Scientist: The target is a phage NinX family protein from Enterobacterales.

Target sequence: MSKVTMKVAELSGSALDYAVDRAIHGERYSERLSLIRTAGDSYHPSSSWTKCGMLLEEYRFDLIADPEGENWWADKTDGTKRGHLHGTGPSPLIAICRAIASIGGDEI

Starting binder: MTDDEMFTLLLSSLAAARAGRLTEDEYYAVKRALDNHPADTEEEEHKMEVIFGMVKDAYREAKRRQ

Computed backbone of the complex, before any changes:
Amino acid sequence: MSKVTMKVAELSGSALDYAVDRAIHGERYSERLSLIRTAGDSYHPSSSWTKCGMLLEEYRFDLIADPEGENWWADKTDGTKRGHLHGTGPSPLIAICRAIASIGGDEI
Amino acid sequence: MTDDEMFTLLLSSLAAARAGRLTEDEYYAVKRALDNHPADTEEEEHKMEVIFGMVKDAYREAKRRQ
């Protein structure tokens, strides 16, 4: 039953944390996701500045607060060869995590 | 258990968790069922894991409100 489709841009909480962990491992590791469920329990970058700060340092996102609302944008726009990543959310953590999770595509 | 049955379990558990009706025993039973489920494809496995993340969030939120 593969008709279930979820947009990365709408994920939050543990679902988003899983998508980030998958994107990072899929980019660097081809076969092992054995730590994902454990990392999902203890790896919560969408709600932890400690964990998300490591991602911010690695990816070097620009963070922009929406002047007209509560949303944040995370953009990787420094002209590197890694391409463009973009995420939005009600916190900088969620915006960053959505940008990274989108490496695996805009939908799951 | 088939992928369709696993999706049904996950989605019904999500609804129950959002309604505050998912018990702790049921939550861990869903987690165990998913942990032991050989999904047909990696794509299906990822969808199941994302939905389970939603179940976890809903379960924790309902528990926090109690």

Colleague: All structures and effects on binding here are computed, not measured.

Scientist: What does H46->Y do in the binder's third helix?

Colleague: It comes out ahead in the prediction and becomes the parent. The starting design has no reliable placement on the target, whereas Y46 settles against the target's A19, R22 and I108. Tyrosine's larger ring probably offers a better surface for nonpolar side chains and the stem of an arginine.

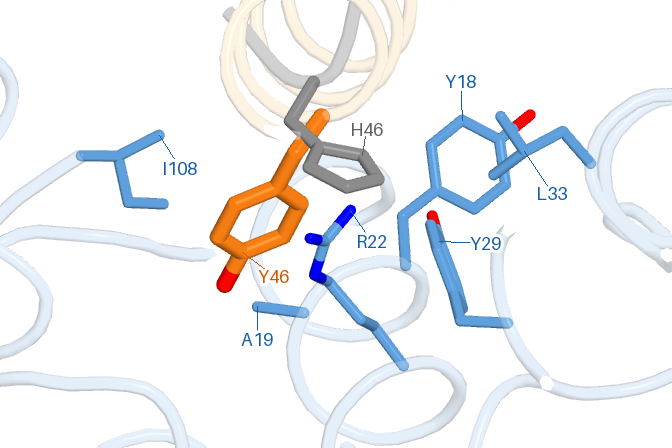
H46->Y near target A19, R22 and I108, with the old side chain gray, the new one orange and target residues blue. Here and below, any dashes link polar atoms that lie close in one sampled model; the discussion ignores those that don't recur across predictions.

Scientist: And D4->L, in the first helix?

Colleague: That is expected to hurt badly, so the parent stays. Binder D4 rests against the target's M1 and hydrogen-bonds to its backbone. Leucine's side chain cannot make that bond, which may be why the variant has no dependable pose.

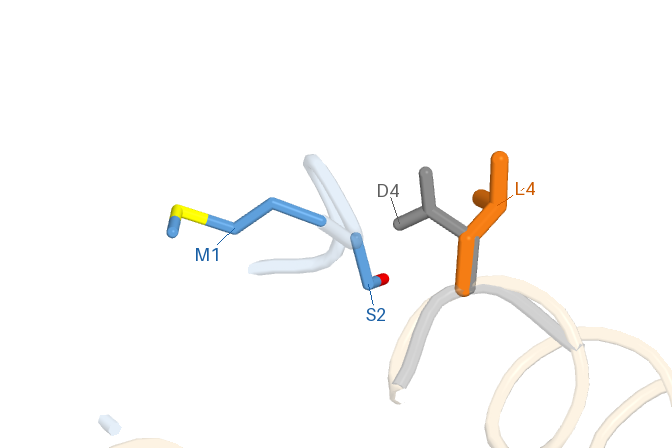
D4->L beside target M1 and S2, with the variant laid onto the parent's pose.

Scientist: How about D57->W, back in the third helix?

Colleague: It falls far behind in the prediction. Binder D57 lies against target G13 and S14, hydrogen-bonding to both the backbone and side chain of S14. With tryptophan, the binder's placement becomes uncertain. A bulky ring seems a poor substitute for a compact hydrogen-bond acceptor.

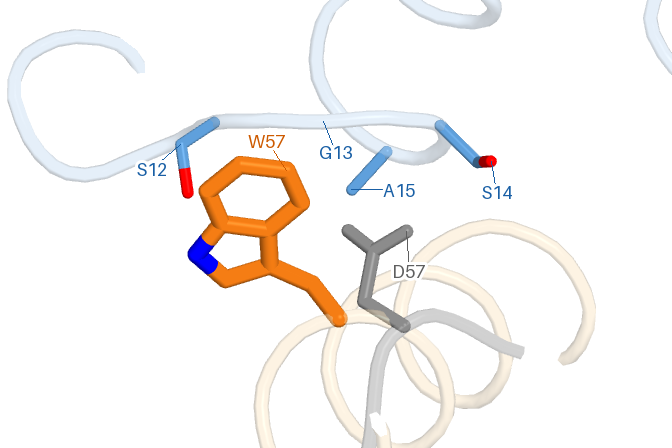
D57->W near target G13 and S14.

Scientist: Suppose the first helix gets a larger ring, with F7->W?

Colleague: The change is expected to hurt. The parent's F7 touches target S2, while the variant has no clear binding position. Tryptophan may fit poorly beside the start of the target chain, though that contact explains little.

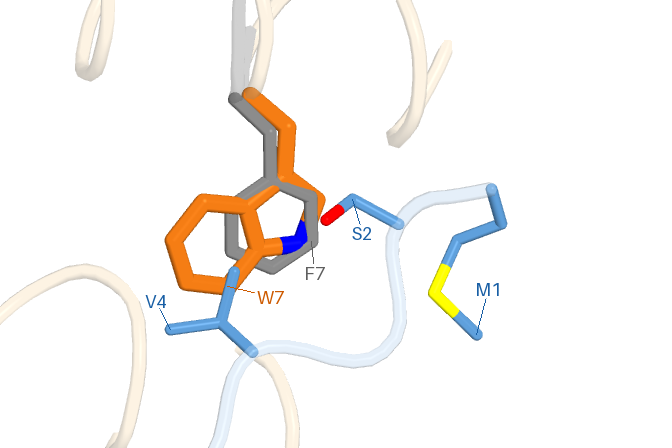
F7->W beside target M1, S2 and V4.

Scientist: What happens with E45->S in the third helix?

Colleague: The prediction is about level, and E45 is kept. The glutamate leans on target L33, and the shorter serine has no consistent contact with the target. That packing apparently contributes little in this parent.

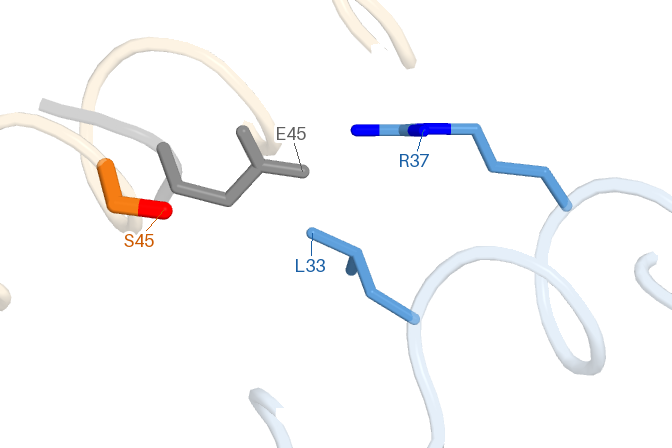
E45->S near target L33 and R37.

Scientist: And V50->T, further along that helix?

Colleague: It comes out far behind in the prediction. Binder V50 nestles among target M6, A15 and I108, all nonpolar. Threonine has nearly the same shape but trades a methyl for a hydroxyl, and no reliable pose remains. The likely cost is burying a polar group without a partner.

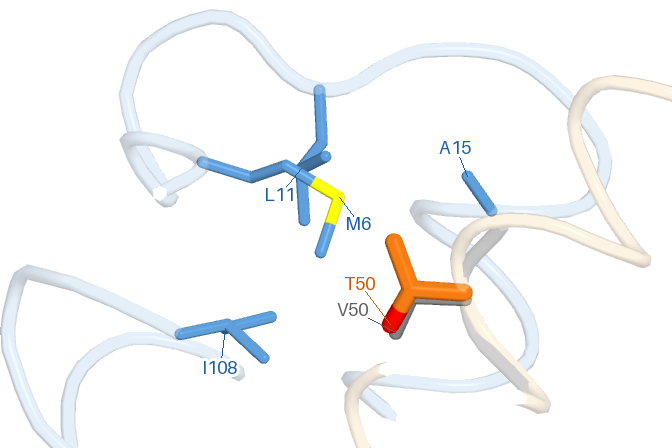
V50->T near target M6, A15 and I108, with the variant laid onto the parent's pose.

Scientist: What about its neighbor, with E49->F?

Colleague: This is expected to help, and the variant is the new parent. Binder E49 lies against target Y18 and Y29; phenylalanine keeps Y18 and reaches L33 and R37 instead of Y29. An uncharged ring plausibly suits these largely nonpolar surfaces better. Elsewhere, binder M54 meets target A15, while binder D57 leaves target G13.

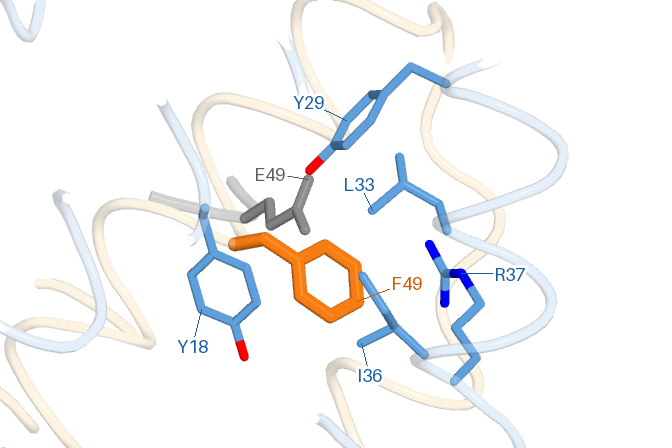
E49->F among target Y18, Y29, L33 and R37.

Scientist: How does K47->A fare, also in the third helix?

Colleague: It is expected to hurt a great deal. Binder K47 hydrogen-bonds to the backbone of target V4 and lies along M6 and I108. Alanine has neither the reach nor the amino group for that, and the modelled complex becomes unreliable.

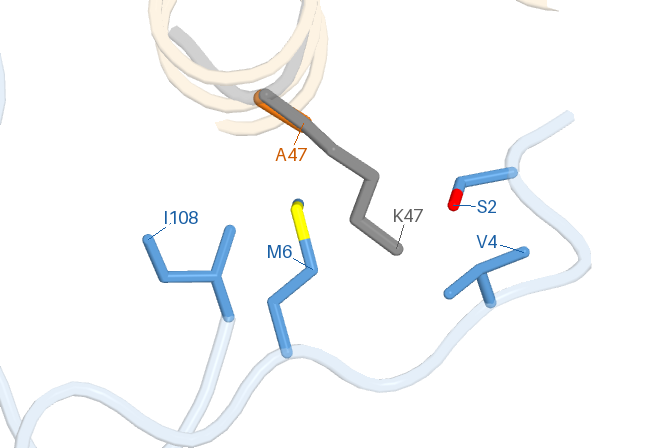
K47->A near target V4, M6 and I108.

Scientist: Back at position 50, what does V50->E do?

Colleague: The prediction puts it far behind, with no convincing pose. Glutamate brings a charge to where valine meets target M6, A15 and I108. Together with the threonine variant, this suggests that the patch needs a nonpolar partner.

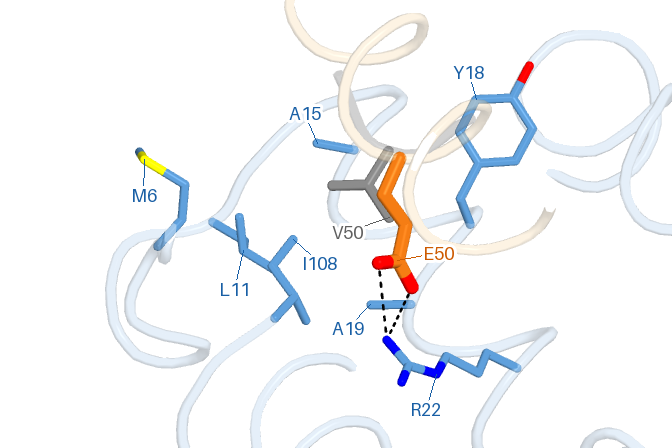
V50->E near target M6, A15 and I108.

Scientist: And Y46->Q?

Colleague: It comes out roughly even in the prediction, so tyrosine stays. Binder Y46 now touches target A19, R22, Y29 and I108. Glutamine keeps only R22 but hydrogen-bonds to target H25, as does binder E42. Binder V50 gains target Y18 and A19, while binder E45 and F49 lose target L33. The gains may offset the losses.

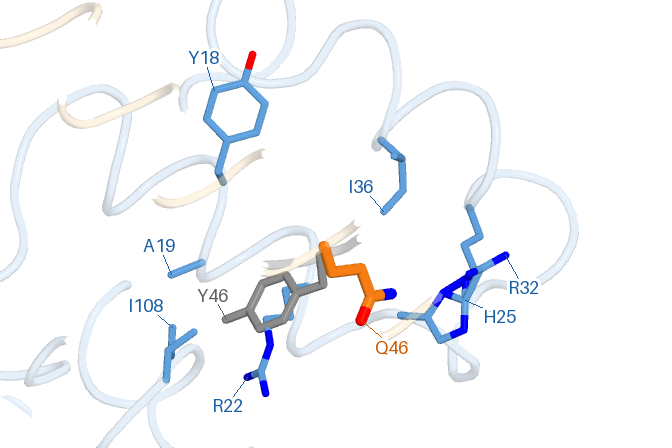
Y46->Q near target A19, R22, H25 and I108.

Scientist: What if position 47 takes a leucine, K47->L?

Colleague: That trails far behind in the prediction, without a settled pose. Leucine could in principle pack against target M6 and I108, but cannot copy lysine's hydrogen bond to the V4 backbone. Taken with alanine, it suggests that lysine's length and polar tip matter.

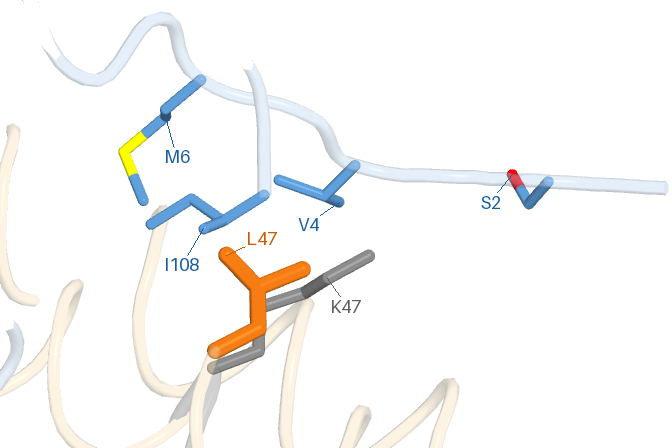
K47->L near target V4, M6 and I108.

Scientist: How does Y46->N compare?

Colleague: It is expected to hurt. Of tyrosine's target partners, asparagine keeps only R22, and being shorter than glutamine, it may be unable to reach H25. New contacts elsewhere, including binder F52 with target Y18, apparently do not compensate, and binder M54 loses target A15.

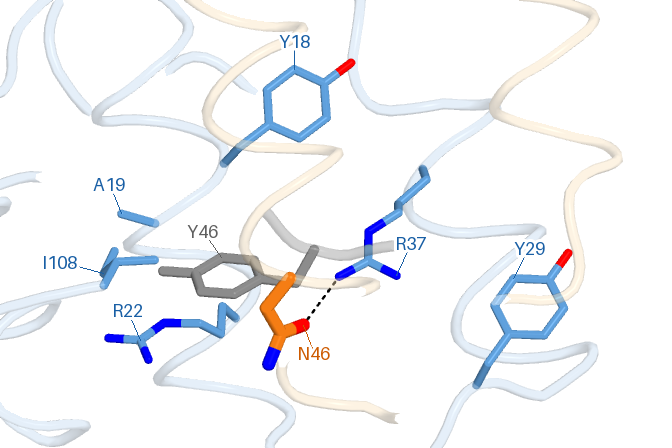
Y46->N near target A19, R22, Y29 and I108.

Scientist: What about reversing a charge in the third helix, with E43->K?

Colleague: It comes out far ahead in the prediction and is carried forward as the parent. Binder E43 forms a salt bridge with target R22; lysine gives that up and lies against target Y29. Binder Y46 also shifts, leaving target A19, meeting R32 and hydrogen-bonding to the backbone of Y18. In the first helix, F7 replaces L11 against target V4. The benefit may come from this resettling more than from the lysine's own contact.

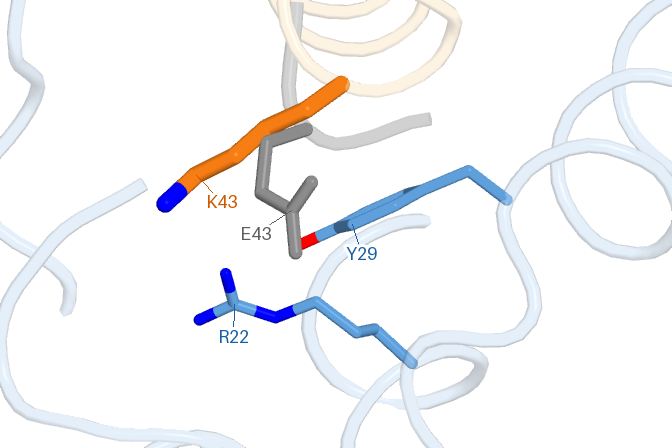
E43->K beside target R22 and Y29.

Scientist: And K56->F, later in that helix?

Colleague: A large loss is predicted. Binder K56 forms a salt bridge with target D41, and with phenylalanine the binder has no secure placement. An uncharged ring cannot pair with aspartate, so this bridge probably matters, even though the one at position 43 is dispensable.

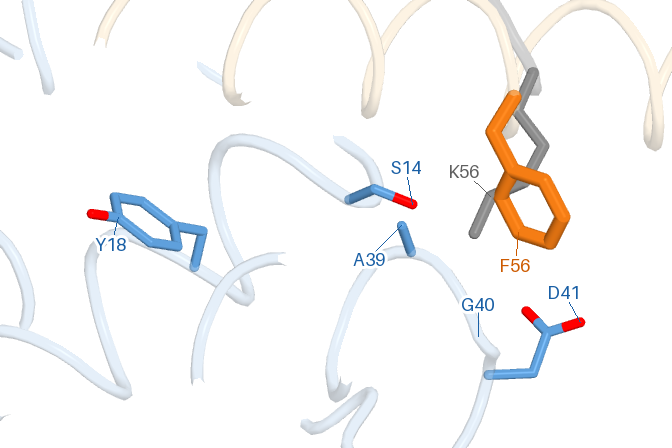
K56->F near target S14, Y18 and D41.

Scientist: What does Y46->R do in this parent?

Colleague: It lands behind in the prediction. Binder Y46 now hydrogen-bonds to the target's Y18 backbone and is surrounded by R22, Y29, R32, L33, I36 and I108. Arginine keeps R22 and I108, adds A23 and bonds to the backbones of A19 and A101. Binder E45 gains a salt bridge with target R22, but binder K43 loses target Y29. The new polar links seem not to repay the lost packing.

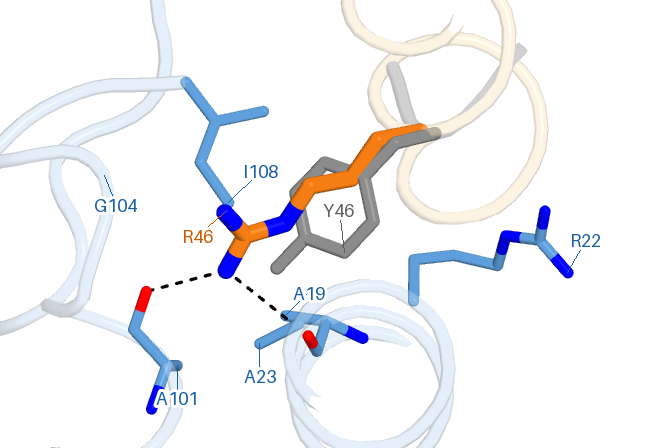
Y46->R near target A19, R22, A101 and I108, with the parent laid onto the variant's pose.

Scientist: And T8->K, in the first helix?

Colleague: It is expected to make little difference, and the parent stands. Binder T8 only grazes target M1, and lysine finds no lasting contact, so the position seems peripheral.

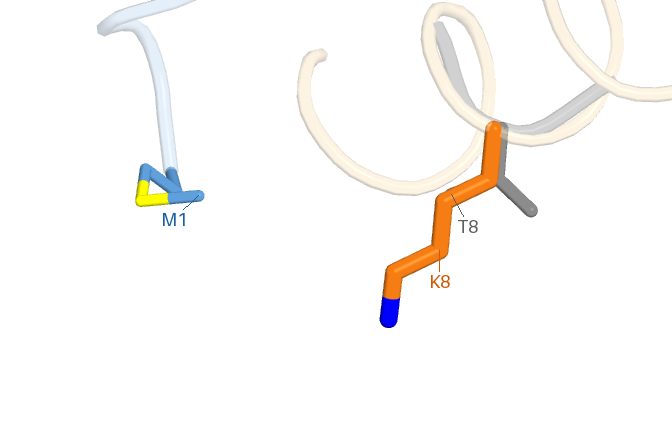
T8->K near target M1.

Scientist: How about Y46->I?

Colleague: Isoleucine is expected to hurt severely. It touches target R22 and Y29 but loses tyrosine's other contacts, including the backbone hydrogen bond. Binder K43 and F49 also part from target Y29 and L33, respectively. Being hydrophobic seems insufficient here without reach or a polar tip.

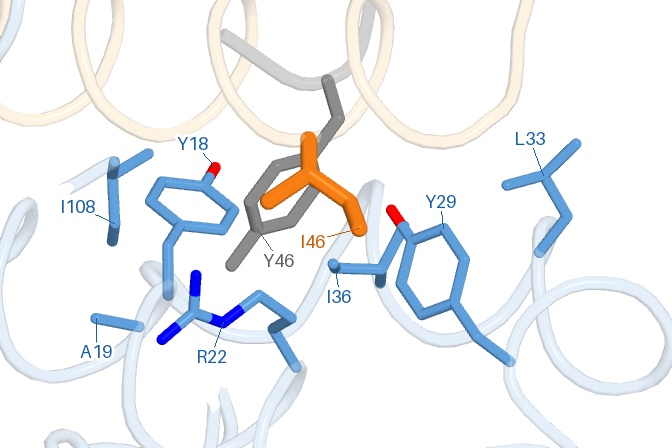
Y46->I among target Y18, R22, Y29 and L33.

Scientist: What happens with D57->P?

Colleague: The variant ends up far behind in the prediction, its position unresolved. Like tryptophan, proline removes the carboxylate that hydrogen-bonds to target S14. It may also distort the binder's helix, and this variant cannot separate the two effects.

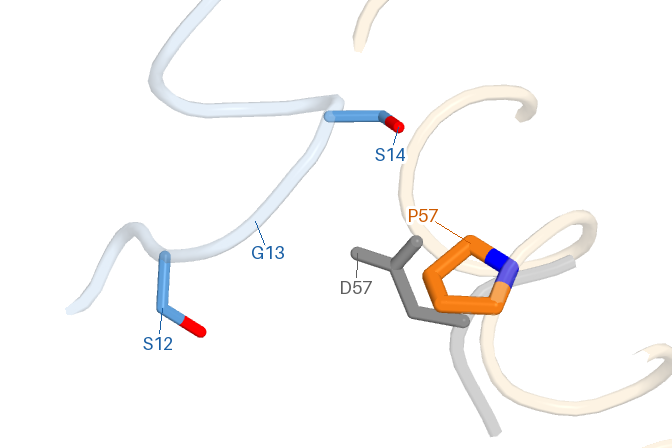
D57->P beside target S12, G13 and S14.

Scientist: And Y46->A?

Colleague: In the prediction it drops far behind. Alanine retains only target R22 from tyrosine's surroundings, probably leaving much of that space unfilled. Binder F49 and F52 pick up target Y18, but binder E42 and K43 lose target S30 and Y29.

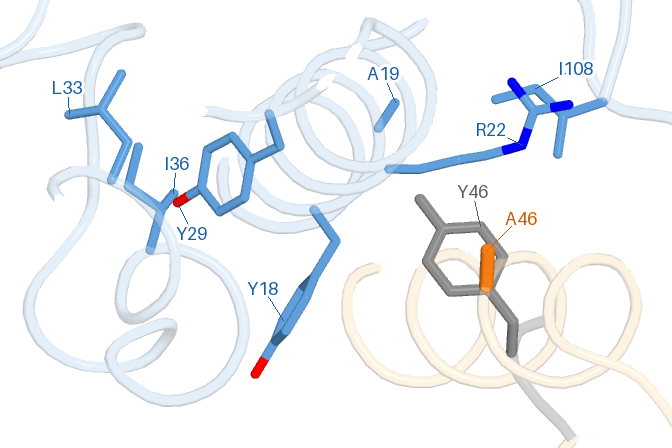
Y46->A among target Y18, R22, Y29 and L33.

Scientist: Which design is best overall?

Colleague: The one combining H46->Y, E49->F and E43->K. It comes out far ahead of the start in the prediction, with a confidently modelled interface.

Final binder: MTDDEMFTLLLSSLAAARAGRLTEDEYYAVKRALDNHPADTEKEEYKMFVIFGMVKDAYREAKRRQ

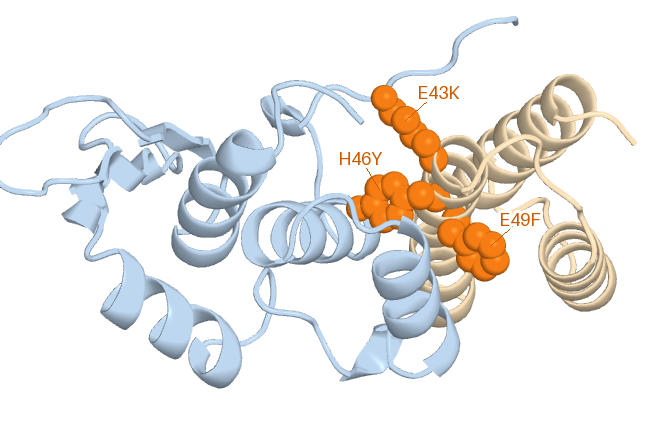
The final complex, with the target pale blue, the binder pale orange and the changed side chains as orange spheres.

Scientist: So what does this target want from a binder?

Colleague: The predictions favor an interface carried mostly by the binder's third helix. At 46 they favor tyrosine, whose ring packs broadly while it hydrogen-bonds to the target's Y18 backbone. Glutamine keeps level in an earlier parent, so a ring is not the only option, but shorter side chains and arginine fall behind. They also favor phenylalanine at 49, against target L33, I36 and R37, and nonpolar valine at 50, against target M6, A15, Y18 and I108.

Around that core, they favor binder K47 for the target's V4 backbone, K56 for target D41 and D57 for target S14. At 43, lysine is preferred to glutamate despite the lost salt bridge. Binder positions 8 and 45 look tolerant of the changes tried, although E45 pairs with target R37 in the final design and is not retested there.

The predictions argue against polarity at binder position 50, tryptophan at 7, and nonpolar replacements for the binder's D4, K47, K56 or D57.